Q: The target is a Streptomyces protein of the pyridoxamine 5'-phosphate oxidase family, and its site is a helix with neighbouring strands and loops.

Target sequence: MSTPPASLRMVEVSGAEALWLLEGSSLGRLVYTQRDLTVVRPGRHTWEFGRLVVRTPAPAAAVPATVTYHVDEIRVVGGTGWTVTVSGPVDVITDPDEAAHYQRTLAGWTHGPHDTLLRLHPKTVSGFRLARAEA

Starting antibody Fv, numbered sequentially along each chain: VH: QVQLQQPGAELVKPGASVKLSCKASGYTSNFGILNWVKQRPGQGLEWIGNIETWNGNTHYNEKFKNKATLTVDTSSSTAYMQLSSLTSDDSAVYYCANLTASTSYWGQGTLVTVSA VL: DIVMTQAAPSVPVTPGESVSISCRSSKSLLLADGSYALYWFLQRPGQSPQLLIYRASKRASGVPDRFSGSGSGTAFTLRISRVEAEDVGVYYCLQPFEDRSTFGAGTKLELK

This is the structural model for those sequences.
């Protein structure tokens, strides 16, 4: 007879751990409001010294001044894992040299017809661990 | 390439305050989490605290919470540490460092000398 | 605060030998993604610290493969095979866990 599993809880992690988790991952979801509806689009990301750069099929013209970017990894068995959410102002990377740099850094498949590079300036960073509660 | 620029030395008198700077070059504002580290001559590294540059929130080693004050000026990409009520025990090299999960960026350190 | 303990303040070594440096934490350093929040730094005389190992076991860019890290939970080891003269310095472990970071006291590597 095994011990019953401890209950699972969502426990906030430090800003440092949240950025650590974000940097260690590469896929997320861009979330924004368009015409009073929540829009969710896939994104590939990298963290470069204070900036979150996202490559996304979202049309540049549809992206508002402020967005949210969400990343998680949750194990199907057991329900353990983590989530990280970053919100803030965003601008579109249009400088050709900067765009070429991030196209190499975030190389891979695209989901046309749009291929937008966004630079998100964090105003909020929050992360949670999904773990067993300790006795 | 990311560089953190610190002045090389500061000579200050006991009882005074000093404000040490750490300027990020080659990058924009909001450069993540910046750490400050103390090292007295011949001694080990001692973490003072950090600042989340996106919101200004700070965390301090309890030993330094009444000694150090961390701030950031995002418009100039410069972080600051003010040390108050200086004594000879505050004579040390002070580093700023940005630590990511896979890399580290360290300033060259500022030597603070507290001398009557 | 998490206490980081490097029990050996110095380790003498002959060039070409292998050496291990230990670090223990007062609390598990396990992160939510299954990695460990542990850095190893080398500080050579007169220089800023240099990152050697991150996530307990991964070498930083440009670090020779004779450096390796291992361990889990609260016990961690830095191994240096075939020690060279340039490896002289003080080795520190660091955890940035929770909101506060702590360094170990350091272990000085000295050539015999």
């Amino acid at each position: 007879m095994s011990t019953p599993p401890a209950s699972l809880r969502m426990v906030e992690v430090s800003g440092a751990e949240a950025l650590w988790l974000l940097e260690g991952s590469s896929l997320g979801r861009l979330v924004y409001t368009q015409r009073d509806l929540t829009v969710v689009r896939p994104g590939r990301h990298t963290w470069e010294f204070g900036r979150l750069v996202v490559r996304t099929p979202a049309p540049a013209a549809a992206v508002p001044a402020t967005v949210t970017y969400h990343v998680d990894e949750i194990r199907v068995v057991g329900g353990t894992g983590w989530t990280v959410t970053v919100s803030g102002p965003v601008d579109v990377i249009t400088d050709p040299d900067e765009a070429a740099h991030y196209q190499r850094t975030l190389a891979g498949w695209t989901h046309g017809p749009h291929d937008t590079l966004l630079r998100l300036h964090p105003k909020t960073v929050s992360g949670f661990r999904l773990a067993r509660a300790e006795a | 390439q990311v560089q953190l620029q610190q002045p090389g030395a500061e000579l200050v008198k006991p009882g005074a305050s000093v404000k040490l700077s750490c300027k990020a070059s080659g990058y924009t504002s909001n450069f993540g989490i910046l750490n400050w580290v103390k090292q007295r001559p011949g001694q080990g590294l001692e973490w003072i605290g950090n600042i989340e540059t996106w919101n200004g929130n700070t965390h301090y080693n309890e030993k330094f919470k009444n000694k150090a004050t961390l701030t950031v000026d995002t418009s100039s990409s410069t972080a600051y540490m003010q040390l108050s009520s200086l004594t000879s025990d505050d004579s040390a090299v002070y580093y700023c460092a940005n630590l990511t999960a896979s890399t580290s960026y360290w300033g060259q350190g500022t030597l603070v000398t507290v001398s009557a | 605060d998490i206490v980081m303990t490097q029990a050996a303040p110095s380790v003498p070594v002959t060039p070409g030998e292998s050496v291990s440096i230990s670090c223990r934490s007062s609390k598990s350093l396990l992160l939510a993604d299954g990695s460990y929040a542990l850095y190893w730094f080398l500080q050579r005389p007169g220089q800023s610290p240099q990152l050697l190992i991150y996530r307990a076991s991964k070498r930083a860019s440009g670090v020779p493969d004779r450096f390796s890290g291992s361990g889990s939970g609260t016990a961690f080891t830095l191994r240096i095979s075939r020690v060279e003269a340039e490896d002289v310095g003080v080795y520190y472990c660091l955890q940035p866990f929770e909101d506060r970071s702590t360094f170990g006291a350091g272990t000085k590597l000295e050539l015999k």

How are replacements judged?

A: Every structure and outcome comes from a computer prediction of the interface, with nothing measured in a lab. Each variant is built on the best design so far, the incumbent, and compared with it.

Q: What happens with heavy-chain F31L/W54G and light-chain A32V/D99Y?

A: Heavy-chain F31 rests on target F49, and W54 on target L19, P122 and V125. Light-chain A32 meets target E17, L21, W82 and R129, while D99 grazes target S14. The variant is predicted to bind far more weakly. No reliable pose emerges, so blaming the loss of tryptophan's broad nonpolar face is only an inference.

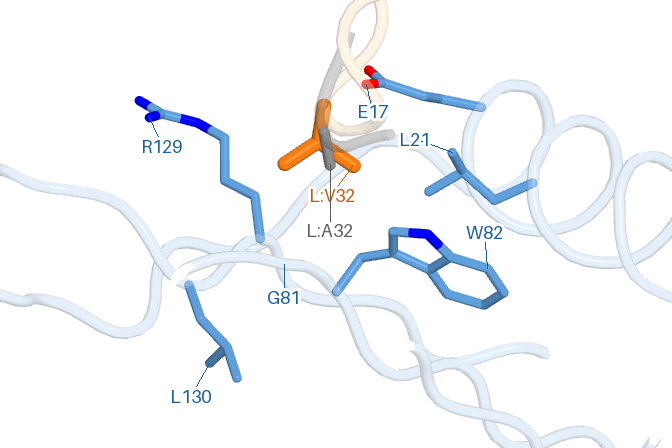
Light-chain A32V is shown near target E17, L21, W82 and R129, with the old side chain gray, the new orange and target residues blue. The close-ups each come from a single predicted structure, whose polar contacts are dashed; a bond that most other predictions lack is treated as absent in the text.

Q: And heavy-chain S29M with light-chain L31D/Y39F?

A: Heavy-chain S29 skims target R51. Light-chain L31 lies against target E17 and W20, and Y39 against that same tryptophan. This set is expected to hurt greatly, and its placement is uncertain. Aspartate might repel target E17, or the tyrosine hydroxyl might matter.

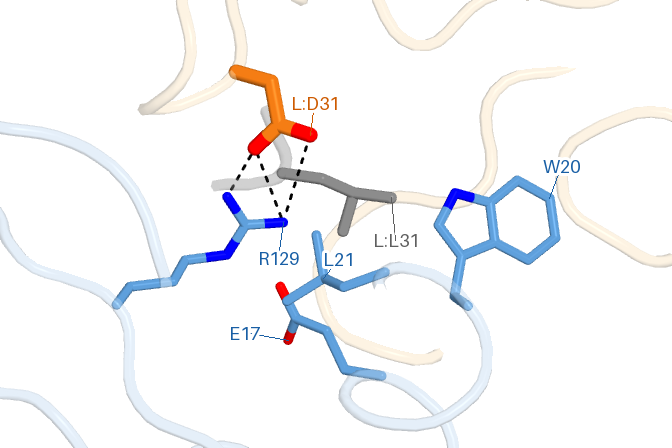
Light-chain L31D is shown with target E17, W20, L21 and R129.

Q: What about heavy-chain Y27G/E52R with light-chain L31P/E98D?

A: Only light-chain L31 has substantial contacts, with target E17 and W20. The variant underperforms in silico. Proline keeps both partners, but the pose shifts: heavy-chain F31 stops packing against target F49, and I33 against target A16. Those losses may outweigh new light-chain hydrogen bonds to target W20 and R129.

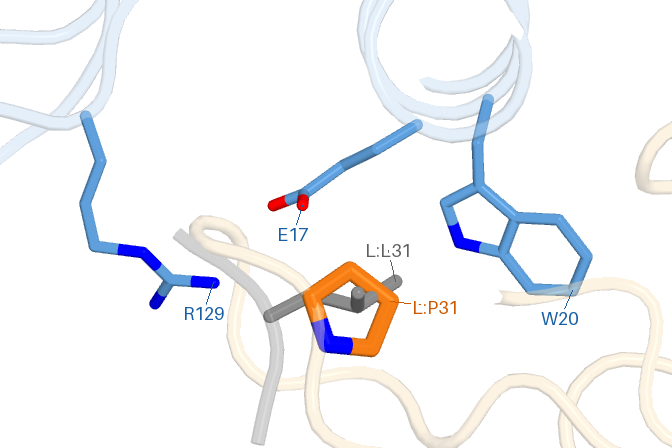
Light-chain L31P appears beside target E17, W20 and R129.

Q: How do heavy-chain Y27R and light-chain D33G/D99G fare?

A: Light-chain D33 leans on target L21 and W82, while the other two touch little or nothing. Together they are expected to hurt. Light-chain G33 gives up that packing, and heavy-chain I33 loses target L19. The glycines may also loosen their loops.

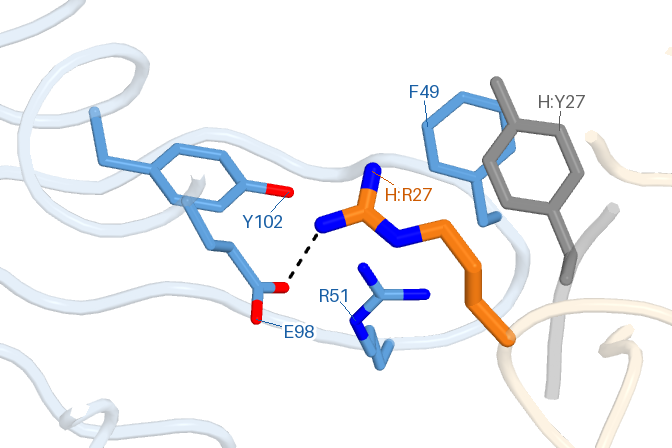
Heavy-chain Y27R is drawn with target F49 and R51.

Q: What of heavy-chain N30T/S104A with light-chain L31V?

A: Heavy-chain N30 brushes target F49, G50, R51 and P122, and S104 has no steady partner. Light-chain L31 contacts target E17 and W20. This variant outperforms in silico and becomes the incumbent. Heavy-chain T30 hydrogen-bonds to the target's G50 backbone, and light-chain V31 fits against target W20 and L21. Light-chain S35 also gains a hydrogen bond to target W20. The compact, branched side chains may seat both loops better, though no replacement is isolated.

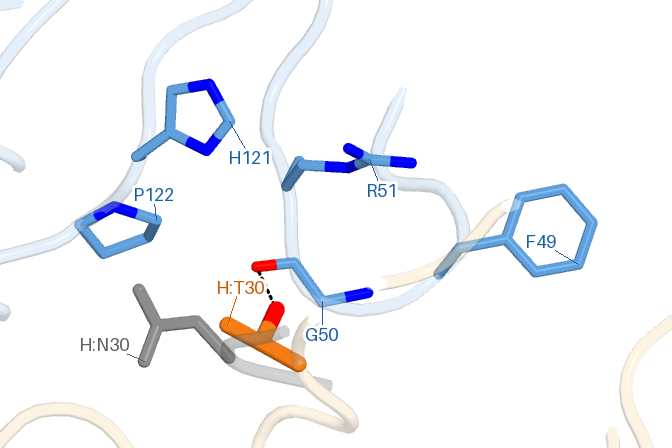
Heavy-chain N30T is shown among target F49, G50, R51 and P122.

Q: And heavy-chain A101P with light-chain V31I/R55N?

A: All three old residues contact target W20. The heavy-chain A101 backbone also hydrogen-bonds to target E23, and light-chain R55 to the target's W20 backbone. The result is predicted to bind more weakly. Light-chain I31 adds contact with target E17, but heavy-chain positions 100 to 102 lose their hydrogen bonds to target E23. Proline lacks a backbone NH to donate, which plausibly disrupts this cluster.

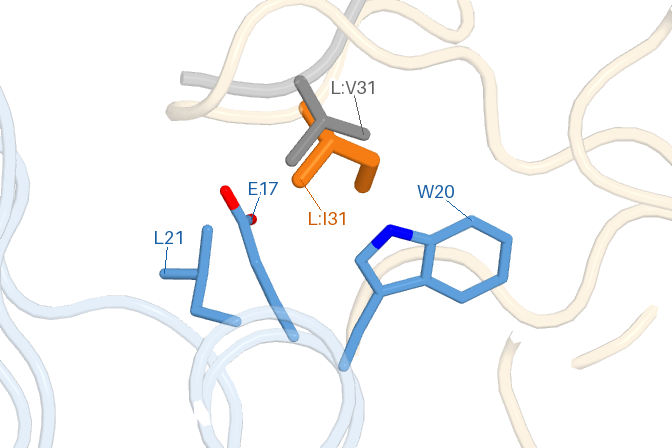
Light-chain V31I appears with target E17, W20 and L21.

Q: What comes of heavy-chain I33Y/W54Y/A104S with light-chain V31L?

A: Heavy-chain I33 touches target A16 and L19, and W54 covers target G15, L19, P122 and V125. The other two replacements restore starting residues. The variant underperforms badly in silico. Heavy-chain Y33 hydrogen-bonds to the target's A16 backbone but leaves target L19, while heavy-chain Y54 loses target G15 and V125. Poorer nonpolar packing is a possible cause, alongside the reversions.

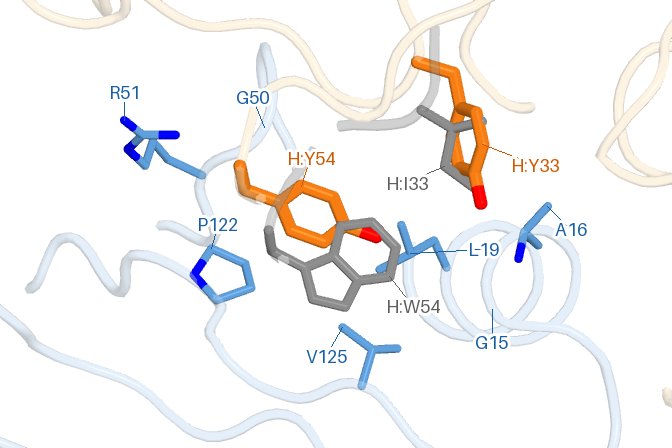
Heavy-chain I33Y/W54Y is drawn with target G15, A16, L19, P122 and V125.

Q: How about heavy-chain T100L/S102G with light-chain S35E/F97Y?

A: Heavy-chain T100 and S102 hydrogen-bond to target E23. Light-chain S35 bonds to target W20, and F97 sits against target E17 and W20. These replacements are expected to hurt. Those hydrogen bonds vanish, and light-chain Y97 keeps only target E17. Light-chain D33 picks up a bond to target W20, so removing the hydroxyls around the target's E23 carboxylate may be the greater cost.

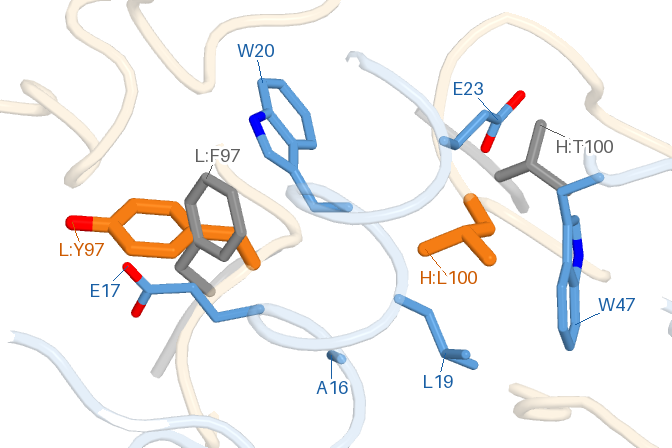
Light-chain F97Y and heavy-chain T100L are shown with target E17, L19, W20 and E23.

Q: And heavy-chain T28P/E52R/T100D with light-chain Y39G?

A: Heavy-chain T28 and E52 hardly reach the target, whereas T100 bonds to target E23 and light-chain Y39 supports target W20. The variant is predicted to bind much more weakly, with no dependable pose. Aspartate could repel target E23, and glycine could leave a hollow beside target W20.

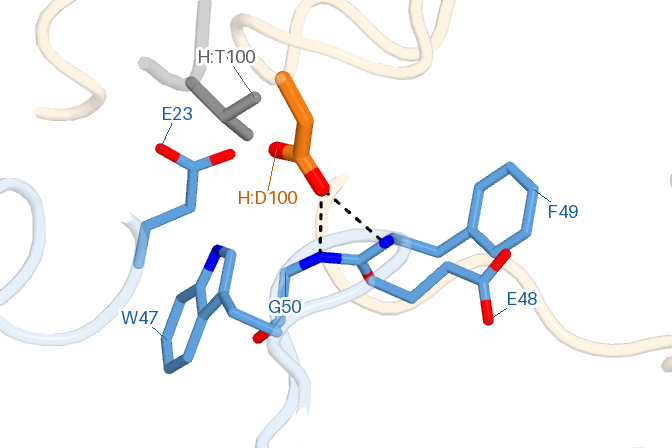
Heavy-chain T100D appears near target E23, W47 and F49.

Q: What does heavy-chain L34M/W54Y/A101S do?

A: Heavy-chain L34 has no steady contact, W54 covers the patch around target L19, and A101 meets target W20 and E23. This one performs about the same in silico, so the incumbent stays. Heavy-chain Y54 retains target P122 and V125, and S101 adds a side-chain hydrogen bond to target E23. Gains and losses may cancel. Heavy-chain W54Y alone therefore seems unlikely to explain the earlier large drop.

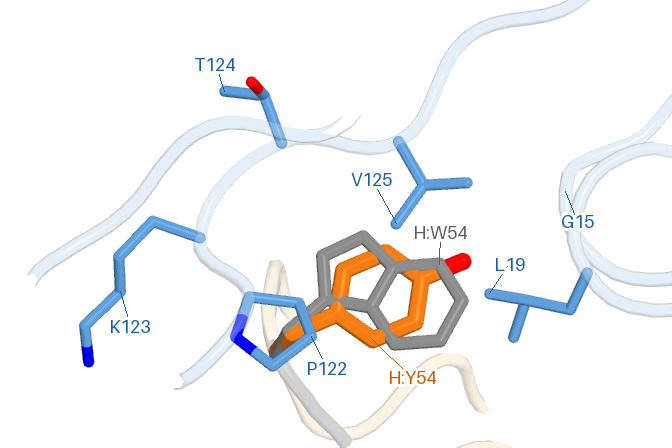
Heavy-chain W54Y is drawn with target G15, L19, P122 and V125.

Q: What about heavy-chain S29D with light-chain R55I/P96G/F97W?

A: Heavy-chain S29 grazes target R51, and all three light-chain residues press on target W20. The variant underperforms in silico. Light-chain I55 still touches that tryptophan without the hydrogen bond, while light-chain G96 and W97 no longer pack there. A less enclosed ring may explain the decline.

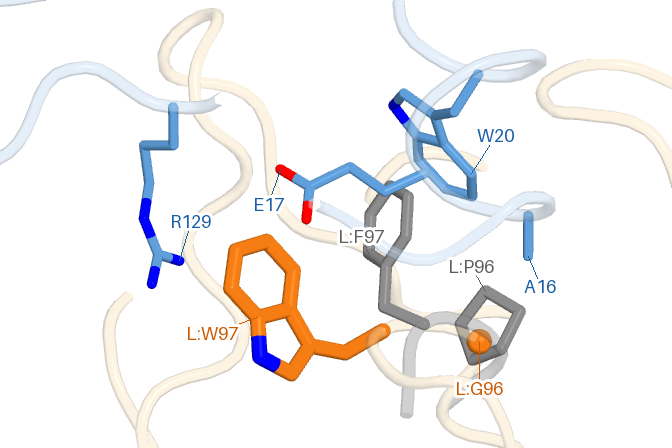
Light-chain P96G/F97W is shown with target A16, E17 and W20.

Q: And heavy-chain W54Q with light-chain Y36E/Y39L/R55D?

A: Heavy-chain W54 spans the patch around target L19 and V125. Light-chain Y39 and R55 flank target W20, which light-chain Y36 only brushes. The combination is expected to hurt severely, and no trustworthy pose results. It strips away aromatic surface and adds negative charge near an acidic helix, either of which could contribute.

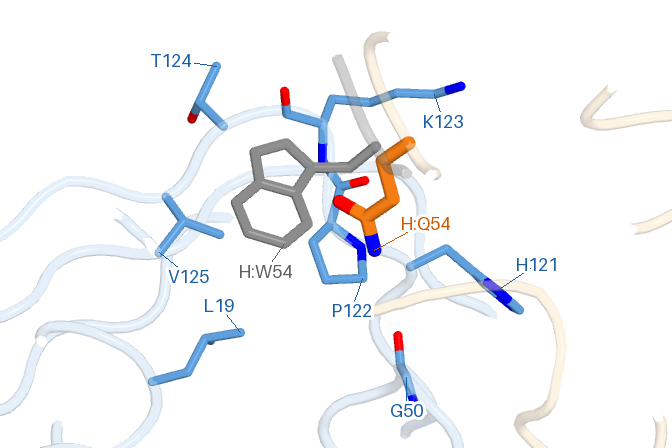
Heavy-chain W54Q is laid onto the earlier design's pose, beside target L19, P122 and V125.

Q: How do heavy-chain T28S and light-chain P96I/F97L/D99N fare?

A: Heavy-chain T28 skims target R51, and light-chain D99 skims target S14. Light-chain P96 and F97 contact target W20, the latter also target E17. The variant is predicted to bind more tightly and becomes the incumbent. Heavy-chain S28 meets target F49, and light-chain I96 keeps target W20. Light-chain L97 retains target E17 and hydrogen-bonds through its backbone to target S14, against which light-chain N99 now rests. The reshaped loop may fit the helix's start better, outweighing losses such as light-chain R55's hydrogen bond.

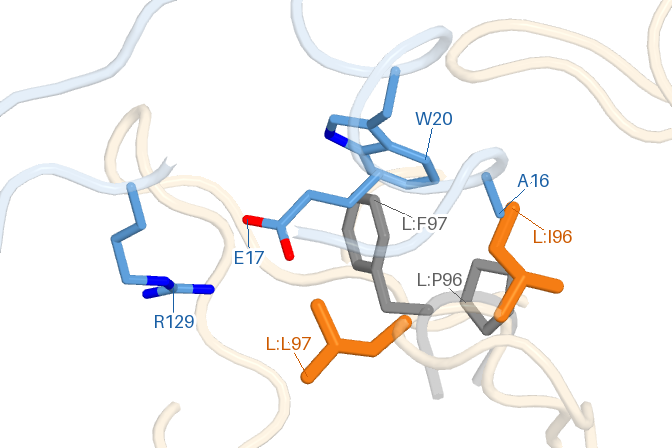
Light-chain P96I/F97L appears with target A16, E17 and W20.

Q: What of heavy-chain S102Y with light-chain V31N/S35A?

A: Heavy-chain S102 hydrogen-bonds to target E23, and light-chain S35 to target W20. Light-chain V31 nestles among target E17, W20 and L21. The variant underperforms sharply in silico. Both serine bonds disappear, heavy-chain Y102 lies against target E23 and G24, and light-chain N31 keeps only target W20. Lost polar bonds and thinner packing probably combine.

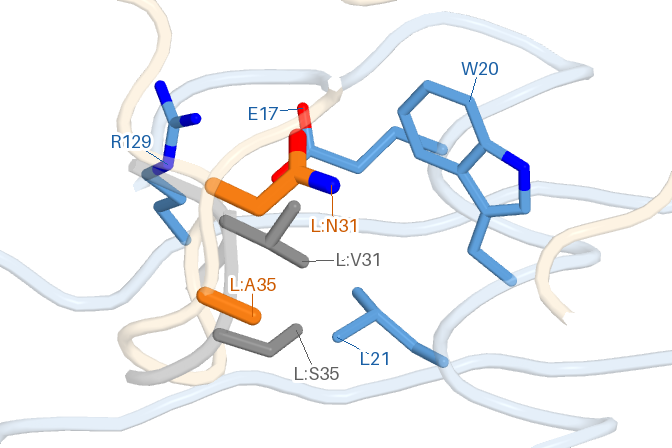
Light-chain V31N/S35A is drawn with target E17, W20 and L21.

Q: Which design stands best overall?

A: The one carrying heavy-chain T28S/N30T/S104A and light-chain L31V/P96I/F97L/D99N. It outperforms the start in silico, with moderate confidence in its modelled interface.

Its sequence: VH: QVQLQQPGAELVKPGASVKLSCKASGYSSTFGILNWVKQRPGQGLEWIGNIETWNGNTHYNEKFKNKATLTVDTSSSTAYMQLSSLTSDDSAVYYCANLTASTAYWGQGTLVTVSA VL: DIVMTQAAPSVPVTPGESVSISCRSSKSLLVADGSYALYWFLQRPGQSPQLLIYRASKRASGVPDRFSGSGSGTAFTLRISRVEAEDVGVYYCLQILENRSTFGAGTKLELK

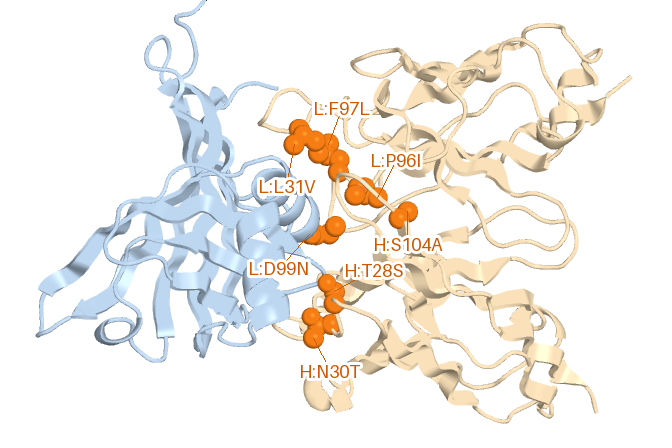
The whole final complex shows the target pale blue, the binder pale orange and side chains differing from the start as orange spheres.

Q: What does this target want from a binder?

A: Replacements come in groups, so individual preferences remain inferences. The predictions favor enclosing target W20 with light-chain residues: aliphatic side chains at 31 and 96, serine at 35, tyrosine at 39 and arginine at 55. Light-chain L97 and a neutral N99 appear to suit target S14 and E17.

On the heavy chain, they favor small hydrogen-bond donors at 100 to 102 for target E23, and isoleucine at 33 with an aromatic at 54 for the patch around target L19. Small hydroxyl residues at heavy-chain 28 and 30 suit the target's F49 loop.

They disfavor glycine at packing positions, proline or bulky replacements facing target E23, and new acidic side chains beside the target's helix.